Biochemist: The target is the antirestriction protein ArdA from Trinickia soli.

Target sequence: MNTYCACPYNLDAVGFCFGTFDEYLQRAAACADSFGNVVEEFEIQFIDGDAADAQLFAAFGVDQAGLSAWFDRVEDLRSEVKAAAFYLASRCGQTVGDAIDNAEDVIIRKGELADAAAEQFDDFYSDLPRGVRMYVDIEAYARDCRLSGDLDEFEFAGQAYTVLNANEC

Starting nanobody, numbered sequentially: QVQLQESGGGLVQPGGSLRLSCAASGSRSYIYSMGWYRQVPGKERELVATITYQGRTTFADSARGRFTISRGNAKNTVYLQMNNLKPEDTAVYYCWSKKGFRKSSGTWGQGTQVTVSS

Predicted structure:
């Protein structure tokens, strides 16, 4: 379970922690300074929780305005979809909105580029006789895929991933 | 550049079946989405069916239930099985593909004629 903190910019008010958007709304509505003035502006921080969510939250630069979308559209995504969204935002330079919208369209594989390239080779050259296949320099093929941008490797939450349609960045 | 090669069109009687095939070449990358559109002379191309790399499909109402779509990801191929064909299915069928996740337009094949006539 993730823990977030809302830190008032009003120095006369005390911040609070929350785990859900409903909890944030409740505590934010009750937050007032010593004069009874309602506090409306908060700095949002990810305090503790899932490492993948911490990394994605930071990469998305989630603030008060983006908090609703974070809980509605992002927090419950499958881990591979989160990895794809991270890739689009951090490596492809997409906006957070576009990264979320496009994440399902990323063809992503757990593991390193070299392994993905070997599988790709066997998919696209499956008619190659085995007696010839054994002499193919797969490492050179993998280097070519990397240099051409056909495949792109990245790390997210301690896991290596390879994007198989990377030329679209 | 991706090039699309269609096959499988022809003349068939009402109630008959045809299987259209399309293979993409000129790319070492897996293609995100593939599918079929059709065009009757004097009308705009219309969607028939699409399928993504993950197997998610979309069908036009006129095709749903009679047509099936499948793909071979390893070869970037797409297939349209058309059953219970009707004269109104007569059209040029175009293979279509979209390579990636931020594309404004796709790539088209040359088209293959399907004629349903008694």
């Amino acid at each position: 379970m993730n823990t977030y903190c809302a830190c008032p910019y009003n120095l006369d008010a005390v911040g609070f922690c929350f785990g859900t958007f409903d909890e944030y709304l409740q505590r934010a509505a009750a937050c007032a300074d010593s004069f009874g003035n309602v506090v409306e502006e908060f700095e949002i921080q990810f305090i503790d929780g899932d490492a993948a969510d911490a990394q994605l939250f930071a990469a998305f630069g989630v603030d008060q305005a983006g908090l609703s979308a974070w809980f509605d559209r992002v927090e419950d995504l499958r881990s591979e979809v989160k990895a794809a969204a991270f890739y689009l935002a951090s490596r492809c330079g997409q906006t957070v909105g576009d990264a979320i919208d496009n994440a399902e369209d990323v063809i992503i594989r757990k593991g390193e580029l070299a392994d993905a390239a070997a599988e790709q080779f066997d998919d696209f050259y499956s008619d190659l006789p085995r007696g010839v296949r054994m002499y193919v320099d797969i490492e050179a093929y993998a280097r070519d895929c990397r240099l051409s941008g056909d495949l792109d490797e990245f790390e997210f939450a301690g896991q290596a991933y390879t994007v198989l349609n990377a030329n679209e960045c | 550049q991706v090039q699309l090669q269609e096959s499988g069109g022809g003349l068939v009687q009402p109630g008959g079946s045809l299987r259209l095939s399309c293979a993409a070449s000129g790319s070492r990358s897996y293609i995100y989405s593939m599918g079929w559109y059709r065009q009757v002379p004097g009308k705009e191309r219309e969607l028939v069916a699409t399928i993504t790399y993950q197997g998610r499909t979309t069908f036009a109402d006129s095709a749903r239930g009679r047509f099936t779509i499948s793909r071979g990801n390893a070869k970037n191929t797409v297939y349209l099985q058309m059953n219970n064909l009707k004269p109104e299915d007569t059209a040029v069928y175009y293979c279509w593909s979209k390579k990636g996740f931020r594309k404004s337009s796709g790539t088209w094949g040359q088209g293959t004629q399907v004629t349903v006539s008694s």

Structural biologist: All structures and binding effects here are computer predictions, not laboratory measurements.

Biochemist: The first round makes the nanobody swaps R28K and F101L. What do the original residues touch?

Structural biologist: In CDR1, R28 meets target F124 and forms salt bridges with D144 and D150. In CDR3, F101 nestles among target L88, N102, D105, V106, N165, E168 and C169. Predicted binding is reduced. Lysine lies against target Y125 without those bridges, and leucine keeps only D105. Either loss could matter.

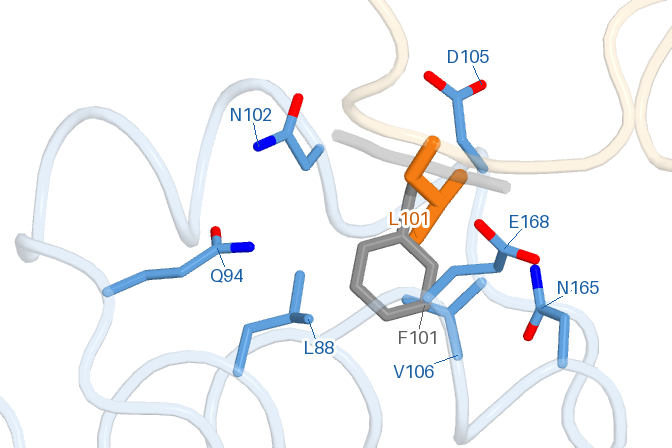
F101L near target L88, N102 and D105, with the old side chain gray, the new one orange and target residues blue. In every panel, a dashed line is a polar contact in that particular model; the description keeps to bonds found in a majority of the models.

Biochemist: From the starting design again, what about Y32R with Y53M?

Structural biologist: Y32 in CDR1 rests on target D105, and Y53 in CDR2 on target I107. This pair is expected to hurt badly. No reliable pose emerges, so contacts offer no explanation.

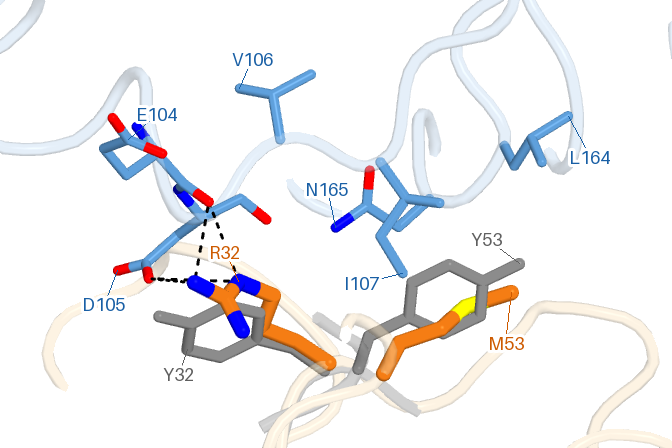
Y32R and Y53M near target D105 and I107.

Biochemist: And Y30M with Y32W?

Structural biologist: Besides Y32, this replaces the CDR1 tyrosine that lies against target Q120, D123, F124 and L164 and hydrogen-bonds to D123. Predicted binding is greatly reduced. The nanobody cannot be placed with confidence, and either swap could be responsible.

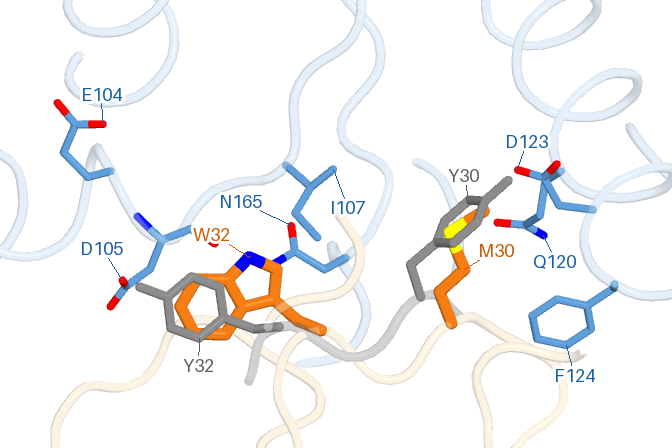
Y30M and Y32W near target D105, D123 and F124.

Biochemist: What happens with S29F and Y30I?

Structural biologist: S29 hydrogen-bonds to target D150, and Y30 to target D123. Again, predicted binding is sharply reduced, with no trustworthy pose. Both rounds replacing Y30 fare badly, though neither isolates it.

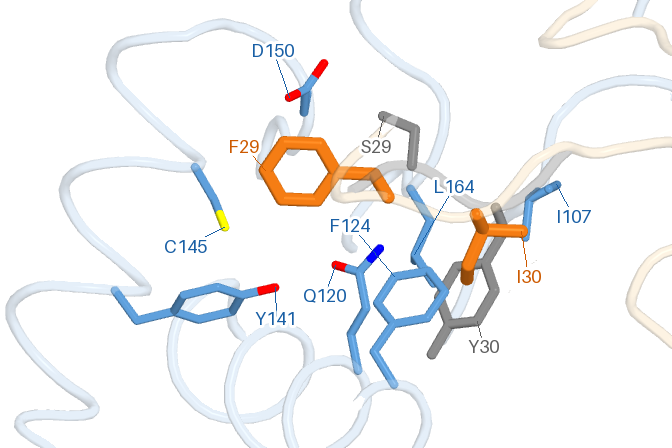
S29F and Y30I near target F124, D150 and L164.

Biochemist: How about F101R alone?

Structural biologist: It puts a charge where the ring meets target L88, V106 and their polar neighbors. That is expected to hurt. Arginine still touches target L88, N102, D105 and C169 and hydrogen-bonds to the E168 backbone, but loses V106 and N165. The site probably prefers a nonpolar group despite the nearby acids.

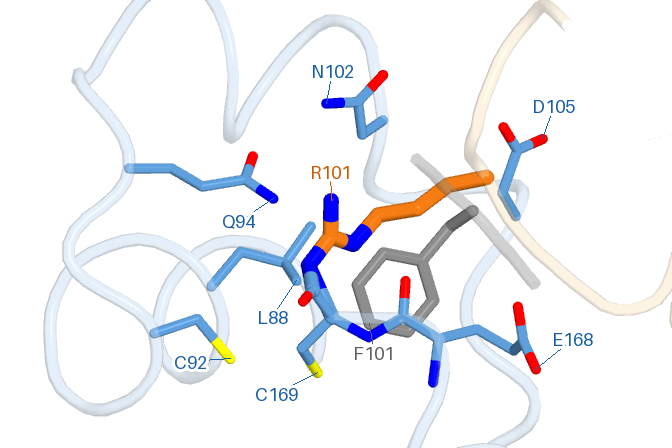
F101R near target L88, N102 and E168.

Biochemist: Next is S29T.

Structural biologist: This adds a methyl to the serine bonded to target D150. Predicted binding is essentially unchanged, so the starting design remains the reference. Threonine touches D150 without the hydrogen bond, suggesting that bond is dispensable.

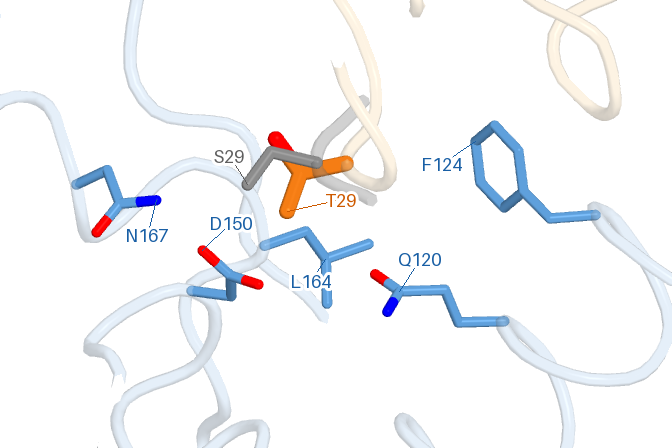
S29T near target D150 and F124.

Biochemist: What do Y53G and G100A do?

Structural biologist: Y53 covers target I107, while G100 in CDR3 just grazes target N165 and E168. Together they are expected to hurt. G53 makes a backbone hydrogen bond with target E104, and A100 makes one with N102 while touching D105, which nanobody F101 lets go. Uncovering the hydrophobic I107 may cost more than those bonds return.

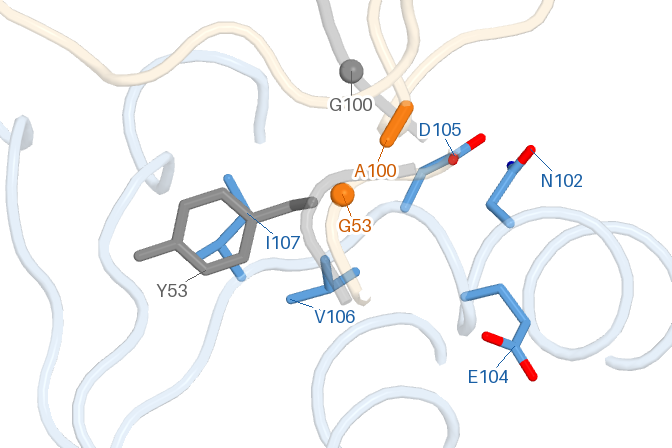
Y53G and G100A near target N102, E104 and I107, with the old binder overlaid on the new pose.

Biochemist: And Y32A with Q54D?

Structural biologist: Y32 leans on target D105, and Q54 in CDR2 only skims target V106. Predicted binding is improved, making this the new reference. Alanine touches both target D105 and I107, and aspartate forms a salt bridge with target R78. Nanobody F101 also gains a backbone bond to target E168. A smaller residue at 32 may allow closer approach, but the charge pair could also contribute.

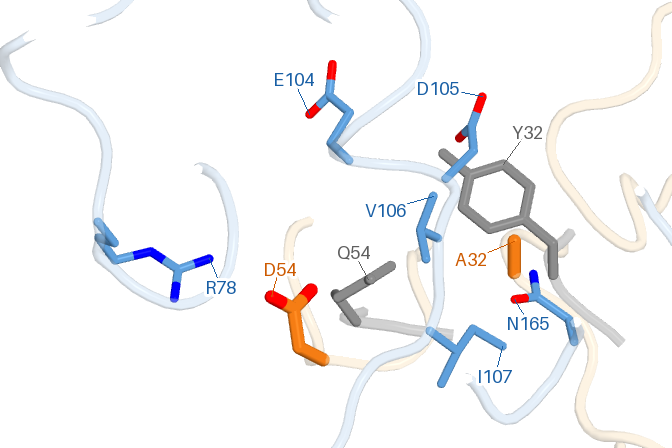
Y32A and Q54D near target R78, D105 and I107.

Biochemist: On that reference, what does G100F do?

Structural biologist: The glycine makes only glancing contact with target D105, N165 and E168. The swap is expected to hurt. The ring gains contacts, including target L88 and V106, and its backbone bonds to N102 and E168. However, nanobody A32 leaves target I107, and A74 leaves target D123. Filling this spot may shift the rest of the interface.

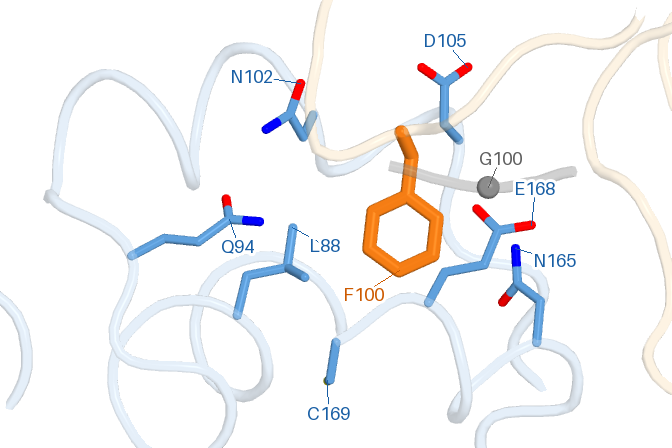
G100F near target L88, D105 and E168.

Biochemist: What about Y53F with R56K in CDR2?

Structural biologist: Y53 sits on target I107, and R56 pairs with target E104 while lying near the like-charged R78. Predicted binding stays about level, and the reference stands. Phenylalanine keeps I107 and lysine keeps the salt bridge, so a ring and a positive charge appear sufficient.

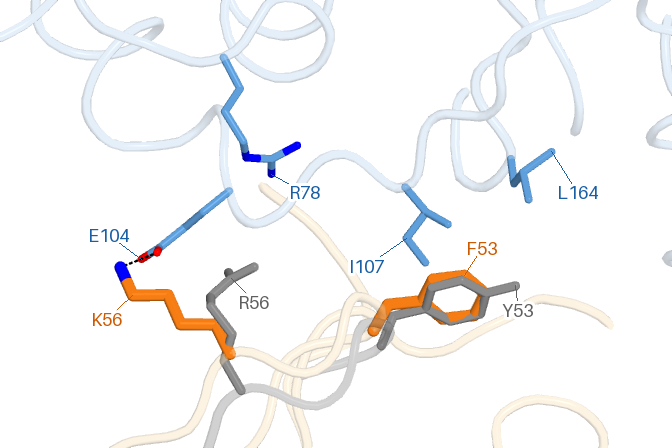
Y53F and R56K near target R78, E104 and I107.

Biochemist: And S29Y?

Structural biologist: In this reference, S29 merely brushes target Q120, F124, L164 and N167. Predicted binding is practically unchanged, so the swap is not kept. Tyrosine hardly reaches target F124, while nanobody R28 trades its bridge to target D150 for contacts with Y125 and the F124 backbone. Position 29 seems tolerant.

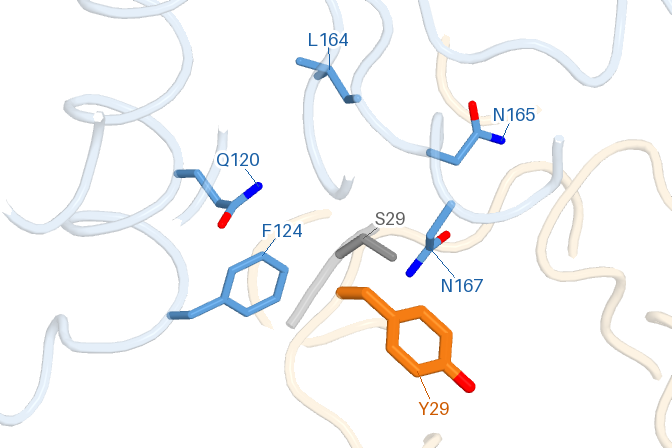
S29Y near target F124 and L164.

Biochemist: How do K98R and G100N fare in CDR3?

Structural biologist: K98 forms a salt bridge with target D105, and G100 is only lightly engaged. Predicted binding is reduced. Arginine loses the bridge despite keeping the charge, asparagine meets target E168, and nanobody A32 again leaves target I107. Lysine's geometry may matter, or position 100 may lack room.

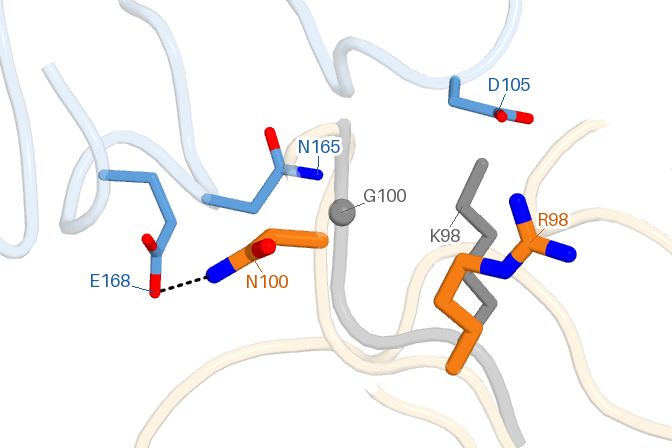
K98R and G100N near target D105, N165 and E168.

Biochemist: What does F101I do?

Structural biologist: The ring now contacts target L88, C92, N102, D105, V106, N165, E168 and C169. This swap is expected to help, and it joins the reference. Isoleucine retains L88, N102, C169 and a backbone bond with E168, while nanobody K99 gains a salt bridge to target E168. A compact hydrophobe may seat the loop better, though shrinking contacts alone don't explain the gain. The earlier leucine came with R28K, so it is no clean comparison.

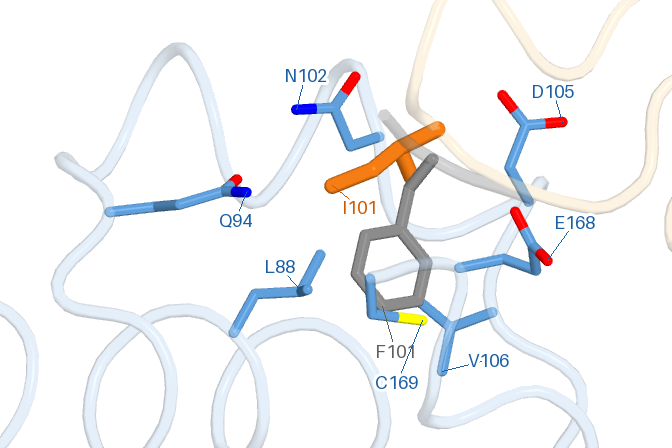
F101I near target L88, N102 and C169.

Biochemist: Then I31L with D54G?

Structural biologist: I31 in CDR1 scarcely touches target I107, and D54 holds the salt bridge to target R78. Predicted binding is improved, and both swaps are carried forward. Leucine remains peripheral and the bridge disappears, but nanobody S33 gains a hydrogen bond to target D105, and T52 settles against target E104. Glycine may let CDR2 adjust, though the credit cannot be divided. The R78 bridge appears unnecessary.

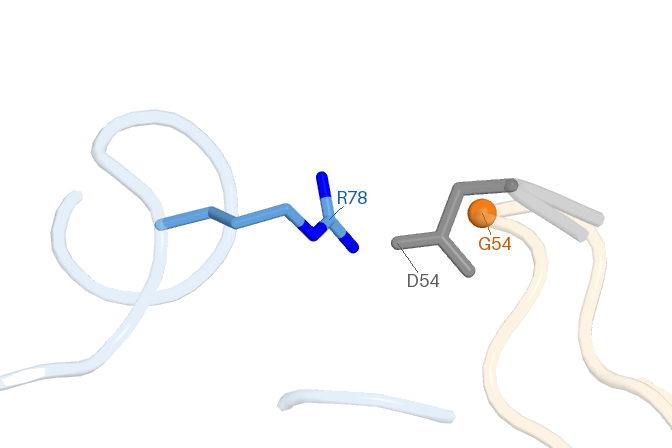
D54G near target R78.

Biochemist: What about Y30I with S33N?

Structural biologist: Y30 still hydrogen-bonds to target D123, and S33 to target D105. The pair is expected to hurt severely. Isoleucine touches target I107, F124 and L164 but abandons Q120 and D123, while asparagine only grazes D105. Losing both hydrogen bonds plausibly contributes.

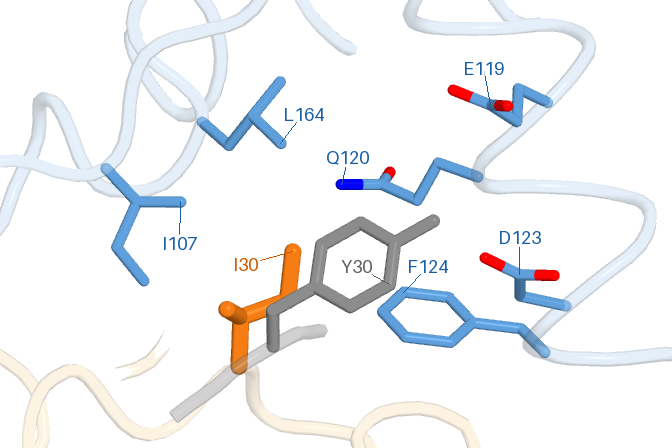
Y30I near target I107, D123 and F124.

Biochemist: And Y30F alone?

Structural biologist: It removes just the hydroxyl from the tyrosine bonded to target D123. Predicted binding is reduced. The ring keeps target Q120, D123, F124 and L164, but the hydrogen bond goes, as do contacts from nanobody R28 to target Y125 and N76 to target F124. The hydroxyl probably helps anchor this region.

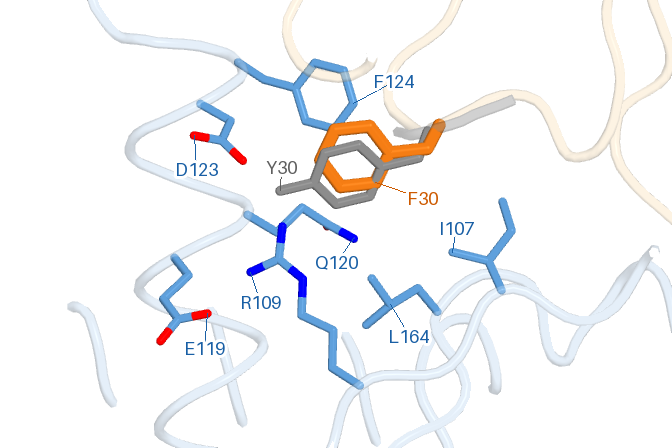
Y30F near target Q120, D123, F124 and L164.

Biochemist: Which design comes out best overall?

Structural biologist: The one carrying I31L, Y32A, Q54G and F101I. Its predicted binding is greatly improved over the start, with a confidently modelled interface.

Its sequence is: QVQLQESGGGLVQPGGSLRLSCAASGSRSYLASMGWYRQVPGKERELVATITYGGRTTFADSARGRFTISRGNAKNTVYLQMNNLKPEDTAVYYCWSKKGIRKSSGTWGQGTQVTVSS

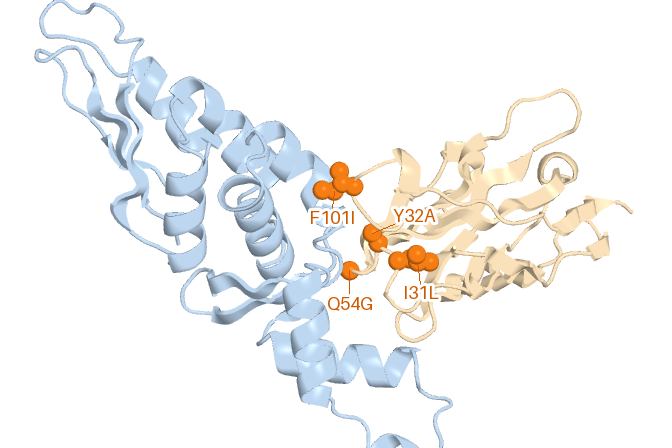
The final complex, with the target pale blue, the binder pale orange and side chains differing from the start as orange spheres.

Biochemist: So what does this target want from a binder?

Structural biologist: The predictions favor tyrosine at nanobody position 30, with its ring against target F124 and L164 and its hydroxyl on D123. At 101 they favor a compact hydrophobe, isoleucine, against target L88, N102 and C169. Around target I107, the preferred combination is a small residue at 32 and an aromatic ring at 53, although the evidence comes from paired swaps.

The target's acids take polar or positive partners: nanobody S33 and K98 for D105, T52 and R56 for E104, and R102 for E168. Position 29 is permissive, and 54 needs no charge. The predictions argue against replacing Y30, putting arginine at 101, or enlarging G100, where every round with a substitution fares worse even when it adds contacts.